Mutating a minibinder against a DUF951 protein

The binder covers a patch of the DUF951 domain-containing protein from Chloroflexota made of a loop bearing prolines, a histidine and a cysteine, together with nearby hydrophobic strand residues and positively charged side chains.

Target sequence: MLPDLDLNDVIRMRKPHPCGGYEWRVVRLGADIGLVCLTCGRRIMLDRRSLRNRMKTIVSKAEANDAQE

Starting design, an 84-residue minibinder: MSEEERVNKFYPELFKELQKEFGPSNEKPLDILDALWLIDLLDKDEDKSIEKLEKLFKKNKLESEEDKKVKEIIIKYIRRFQNA

The two are predicted to dock like this:
Amino acid sequence: MLPDLDLNDVIRMRKPHPCGGYEWRVVRLGADIGLVCLTCGRRIMLDRRSLRNRMKTIVSKAEANDAQE
Amino acid sequence: MSEEERVNKFYPELFKELQKEFGPSNEKPLDILDALWLIDLLDKDEDKSIEKLEKLFKKNKLESEEDKKVKEIIIKYIRRFQNA
């Protein structure tokens, strides 16, 4: 099941990226989801079905209070 | 060696080798690796792994001399980890 994703959420994948990292930041929402690897900075795009199959959990939700910035 | 252990060793070693051979500013070899990772390149059957590699290279018209060098390195690693 794919929970609701928001920009800047951090997710953990079931399998590591080739760099070894597991955690990704959501940087684009749409029909496809844009993700940046937090270990190496490489970007990928996945459709929501593919992401559902690969995602283990949401590690952190973007904070609503980032409006102070 | 389990399939999980082979995958978890194959991709990081290949990632490092491609960075070493082509330099960190050359993104294309790593773009190729990302695409292969997303289609689950490594298979229990070496011939199927190589078939997936060849299909991706053909579909995306990866025909330059650099692309050929990238492919040769990937084949080397497929064979290394299929025989481990």

At the start, Tyr11 and Phe15 of the binder's first helix lie against target Pro18. The second helix supplies Leu30, Asp31, Leu33, Asp34, Trp37 and Leu38, which between them meet the same loop and target Trp24, Arg42, Leu46 and Arg54. All structures and binding effects here are computed, and none has been checked by experiment.

Mutant 1. With L38A, computed binding goes down from the starting design. Leu38, in the binder's second helix, rests against target Leu46 and Arg54. Alanine keeps the backbone hydrogen bond to Arg54 but loses this packing, probably because it is too short. New contacts from binder Asp34 and Trp37 do not make up the difference, and leucine stays.

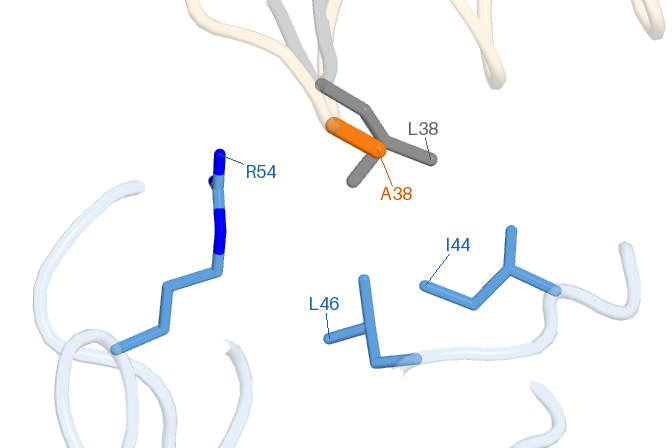
L38A near target Ile44, Leu46 and Arg54, with the old side chain in gray, the new one in orange and target residues in blue. Dashes in these pictures mark polar contacts in a single prediction; the description keeps to bonds found in a majority of the models.

Mutant 2. The modelled interface deteriorates sharply with Y11I. The first-helix tyrosine lies against target Pro18, whereas the isoleucine mutant cannot be placed reliably. Aromatic faces pair well with proline rings, and a branched aliphatic side chain may be a poor substitute.

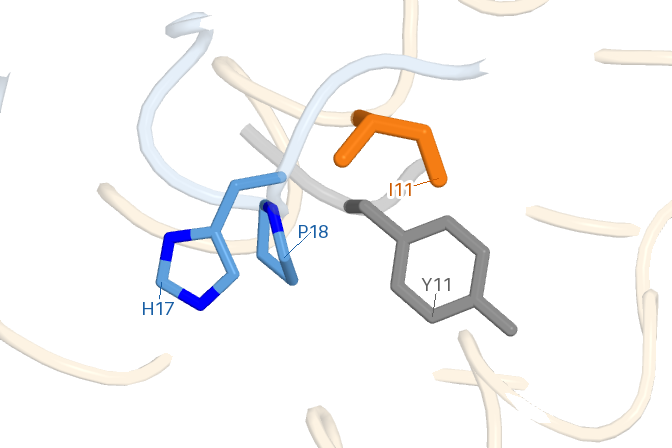
Y11I beside target His17 and Pro18.

Mutant 3. D34T improves the modelled interface. In the second helix, aspartate forms a hydrogen bond to target His17 and a salt bridge to Arg42. Threonine gives up the salt bridge, keeps the hydrogen bond and adds packing against His17. Binder Asn8 gains contact with target Pro16, and binder Leu30 with His17 and Pro18, while binder Phe15 and Leu38 lose target Arg42 and Leu46, respectively. A small, partly nonpolar residue may let the loop sit closer. This mutant becomes the best design so far.

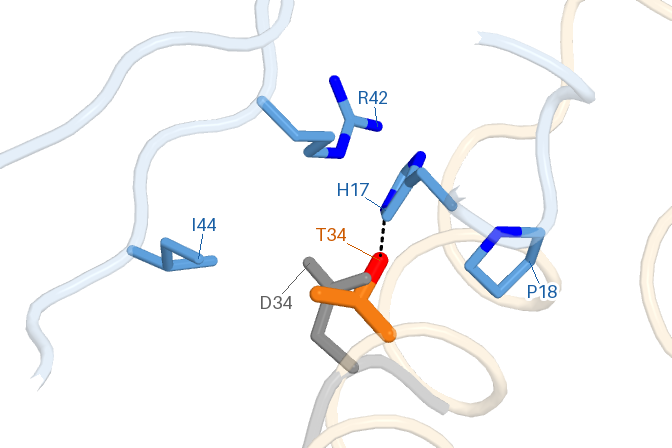
D34T among target His17, Pro18, Arg42 and Ile44.

Mutant 4. Adding L33Y to the D34T design sends computed binding far down. Leucine touches target Pro18 from the second helix, and with tyrosine there is no dependable bound arrangement. The larger ring may not fit beside a proline that other binder side chains already surround.

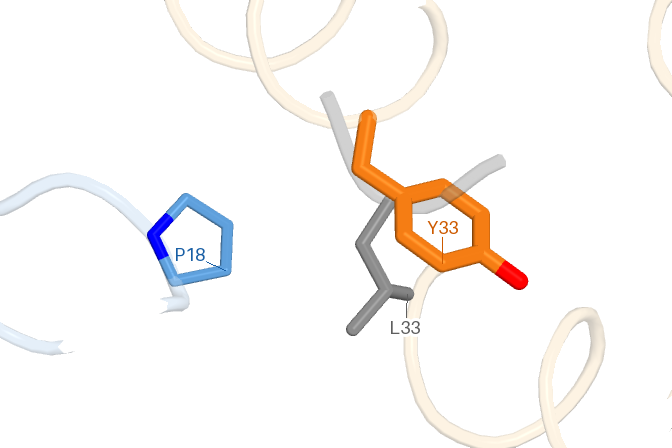
L33Y next to target Pro18.

Mutant 5. Computed binding goes down with N8R. Asparagine in the first helix sits against target Pro16, while arginine finds no lasting partner. Its length and flexibility, or its positive charge near target Arg14 and Lys15, could be responsible.

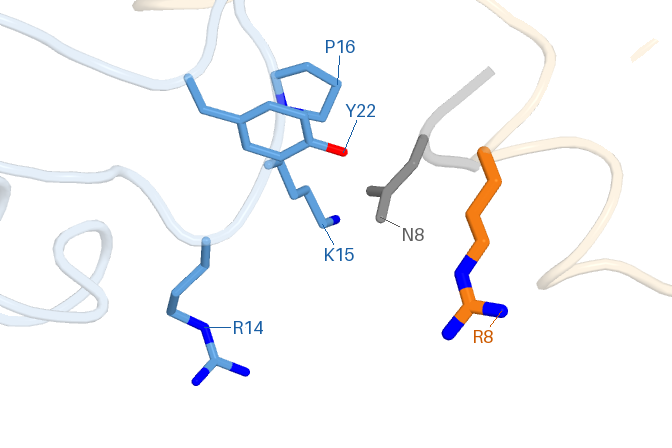
N8R with target Arg14, Lys15, Pro16 and Tyr22.

Mutant 6. E27D leaves the modelled interface about as good as before. Both acids pack against target Arg42 from the second helix and form a salt bridge with it, although aspartate loses a backbone hydrogen bond. Preserving the charge pair seems sufficient here. The best design so far keeps Glu27.

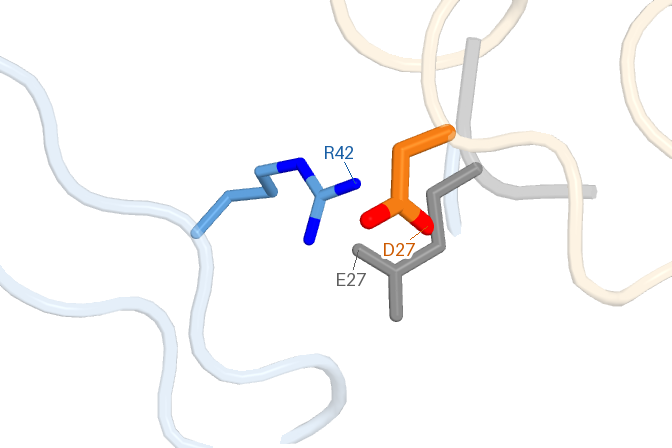
E27D beside target Arg42.

Mutant 7. L30E makes the modelled interface deteriorate badly. In the best design so far, this second-helix leucine nestles among target His17, Pro18, Cys19, Cys40 and Arg42. Glutamate trades all that packing for a salt bridge to Arg42, and binder Asp40 gains one to target Lys15. The new ion pairs probably cannot repay the cost of putting a charge into a partly buried site.

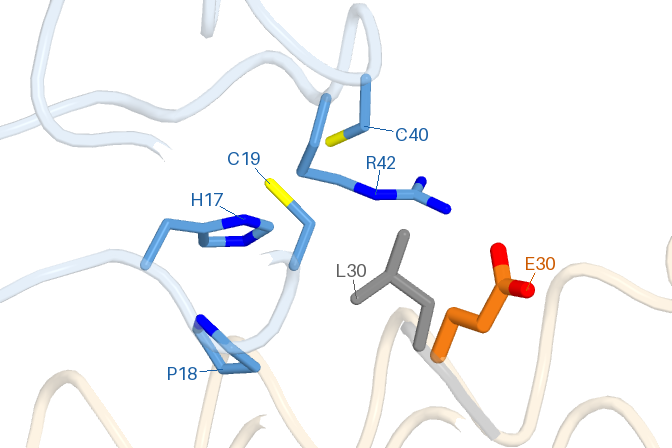
L30E among target His17, Pro18, Cys19, Cys40 and Arg42.

Mutant 8. Computed binding is essentially unchanged by Y11W. Tryptophan lies against target Pro18 as tyrosine does. Set beside the isoleucine result, this suggests that the position needs an aromatic face, and that the tyrosine hydroxyl is dispensable. The binder retains Tyr11.

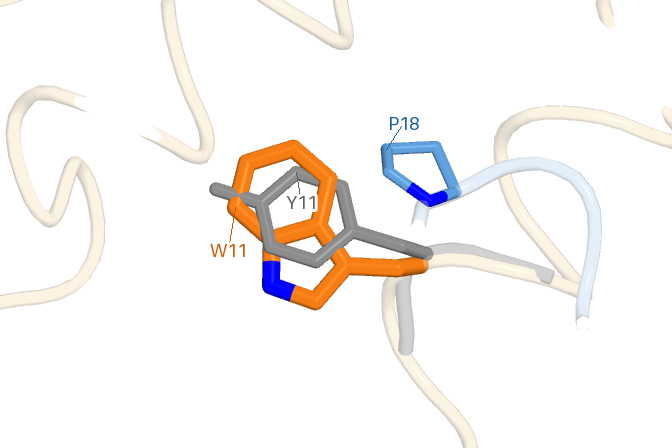
Y11W next to target Pro18.

Mutant 9. With P12I, computed binding goes up greatly. Proline in the first helix only grazes target Pro18 and Gly20, whereas isoleucine settles against Gly20. Glycine leaves its backbone open to a nonpolar neighbor, and removing a proline may also steady the binder's helix, though the two effects cannot be separated here. The gain comes even though binder Leu30 loses contact with target His17, Pro18 and Cys40. The best design so far now carries D34T and P12I.

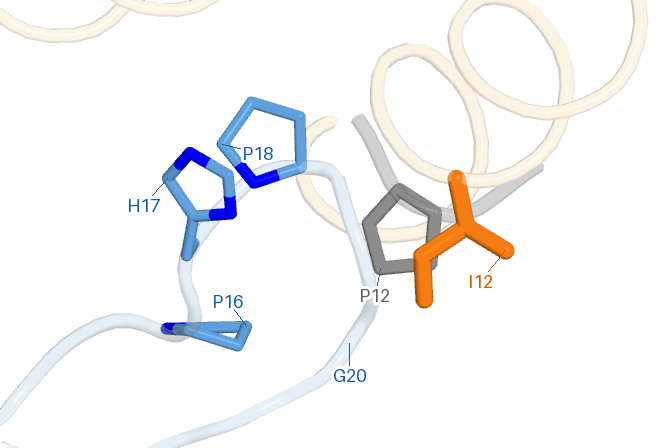
P12I with target Pro16, His17, Pro18 and Gly20.

Mutant 10. On this new background, the modelled interface deteriorates with L38Q. Leucine and glutamine both touch target Ile44 and make a backbone hydrogen bond to Arg54, and binder Leu30 regains target His17 and Cys40, so the contacts do not explain the decline. A polar amide may simply be a poorer neighbor for Ile44.

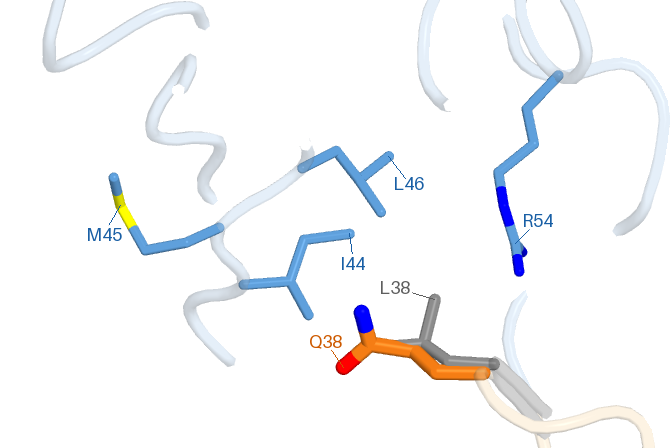
L38Q near target Ile44, Met45, Leu46 and Arg54.

Mutant 11. L38A, now made alongside D34T and P12I, again brings computed binding down. Alanine preserves the backbone hydrogen bond to target Arg54 but no longer reaches Ile44, and added contacts from binder Glu27 and Leu30 do not compensate. Together, the alanine and glutamine mutants suggest that this position benefits from both size and hydrophobicity.

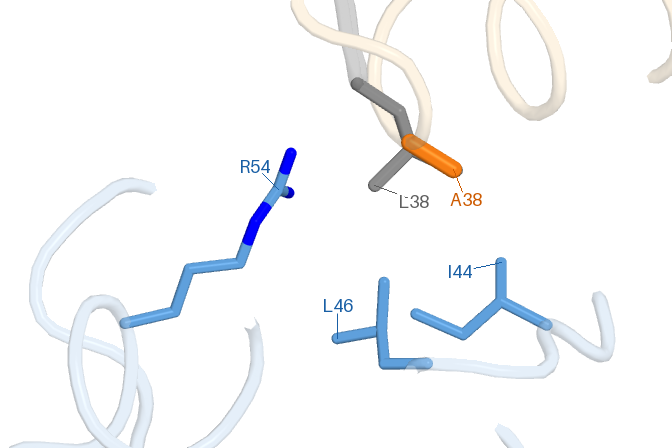
L38A with target Ile44, Leu46 and Arg54.

Mutant 12. Computed binding goes down steeply with F15D. Phenylalanine in the first helix covers target Pro18 and Cys19, while aspartate holds no consistent contact with the target. A short, charged side chain likely prefers water to this largely nonpolar stretch of loop.

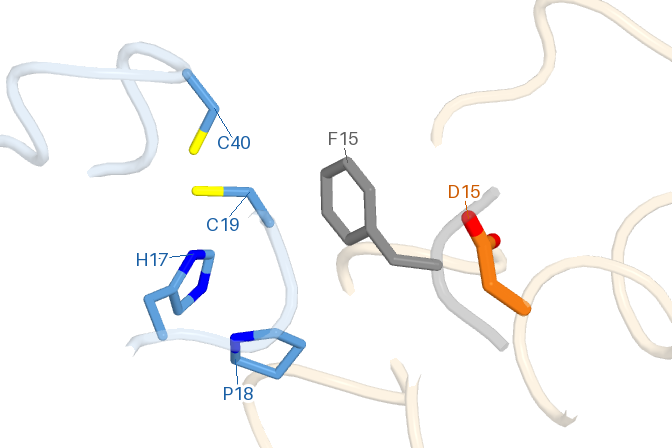
F15D near target His17, Pro18, Cys19 and Cys40.

Mutant 13. W37E causes a large deterioration of the modelled interface. From the second helix, tryptophan spans target Pro16, His17, Pro18 and Trp24 and makes a hydrogen bond to the Pro16 backbone. The glutamate mutant has no trustworthy placement, plausibly because it offers neither the broad ring nor the hydrogen-bond donor of the indole.

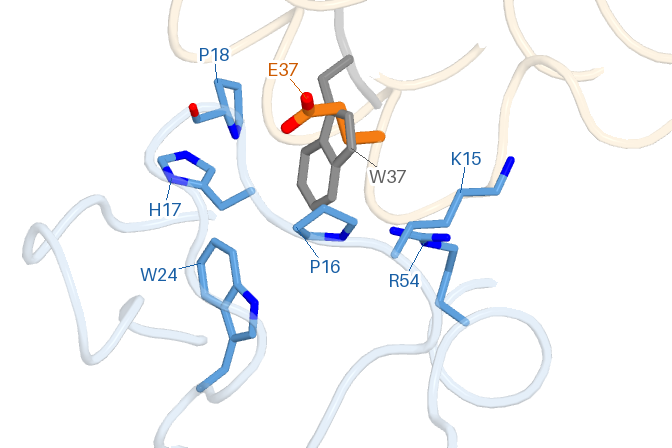
W37E among target Lys15, Pro16, His17, Pro18, Trp24 and Arg54.

Mutant 14. With T34M, computed binding goes down a long way. Threonine makes a hydrogen bond to target His17 and fits against both His17 and Arg42, whereas the methionine mutant's position on the target is uncertain. Aspartate and threonine are both short and both bond to the histidine, so methionine may crowd the site as well as lose that bond.

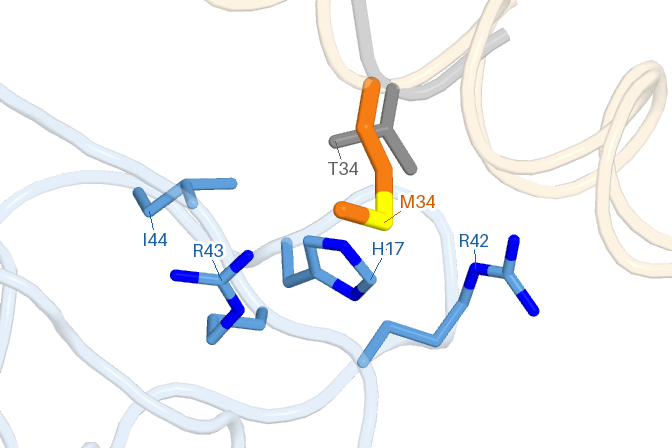
T34M beside target His17, Arg42, Arg43 and Ile44.

Mutant 15. D31E makes little difference to computed binding. The second-helix aspartate forms a salt bridge with target Arg42, which the longer glutamate only brushes. This particular bridge appears to add little, although the retained negative charge may still help at a distance. The binder keeps Asp31.

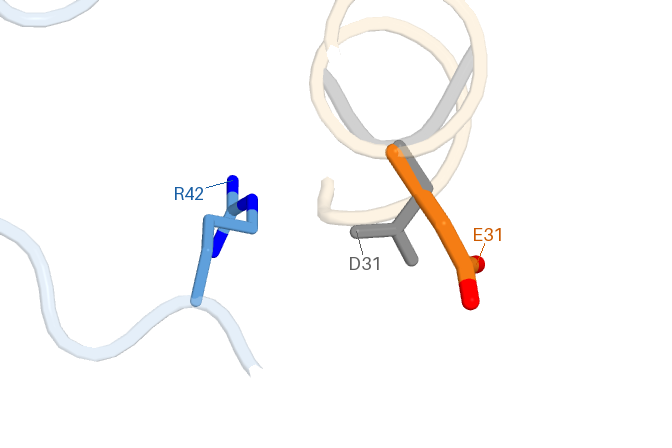
D31E next to target Arg42.

Mutant 16. The modelled interface holds about level with F15Y. Tyrosine maintains the packing against target Pro18 and Cys19 and adds His17, while binder Leu38 picks up target Leu46. These extra contacts bring no clear benefit. Given the aspartate result, the shared ring is probably what matters, and the mutation is not carried forward.

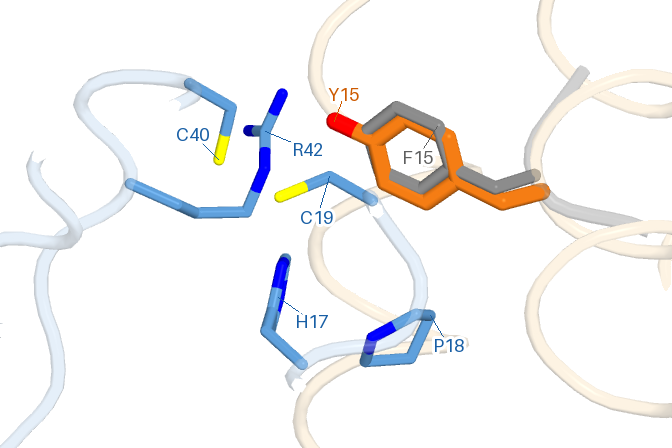
F15Y among target His17, Pro18, Cys19, Cys40 and Arg42.

The best design overall is mutant 9, which combines D34T and P12I. Its computed binding is far above that of the starting design, and its interface is predicted with confidence.

Final sequence: MSEEERVNKFYIELFKELQKEFGPSNEKPLDILTALWLIDLLDKDEDKSIEKLEKLFKKNKLESEEDKKVKEIIIKYIRRFQNA

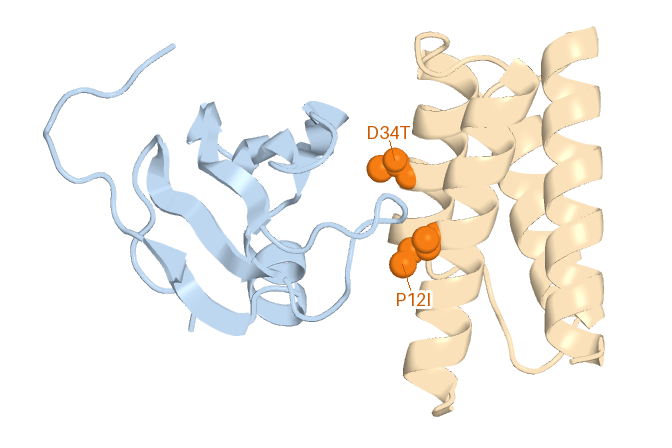
The whole final complex, with the target in pale blue, the binder in pale orange and the side chains changed by P12I and D34T as orange spheres.

The predictions favor a binder that wraps the target loop from Pro16 to Gly20 in well-fitted, mostly nonpolar side chains. On the binder's first helix, that means aromatic rings at positions 11 and 15 against target Pro18, isoleucine in place of proline at 12 against Gly20, and asparagine over arginine at 8. On the second helix, they favor leucines at 30 and 33, a compact hydrogen-bonding threonine at 34 for target His17, tryptophan at 37 across the loop and target Trp24, and leucine at 38 toward target Ile44.

The acids at binder positions 27 and 31 tolerate a change in length, and a salt bridge to target Arg42 appears less valuable than packing at 30 or 34. For predicted binding, the changes to avoid are negative charge at 15, 30 or 37, loss of the ring at 11, larger side chains such as tyrosine at 33 or methionine at 34, and a small or polar residue at 38.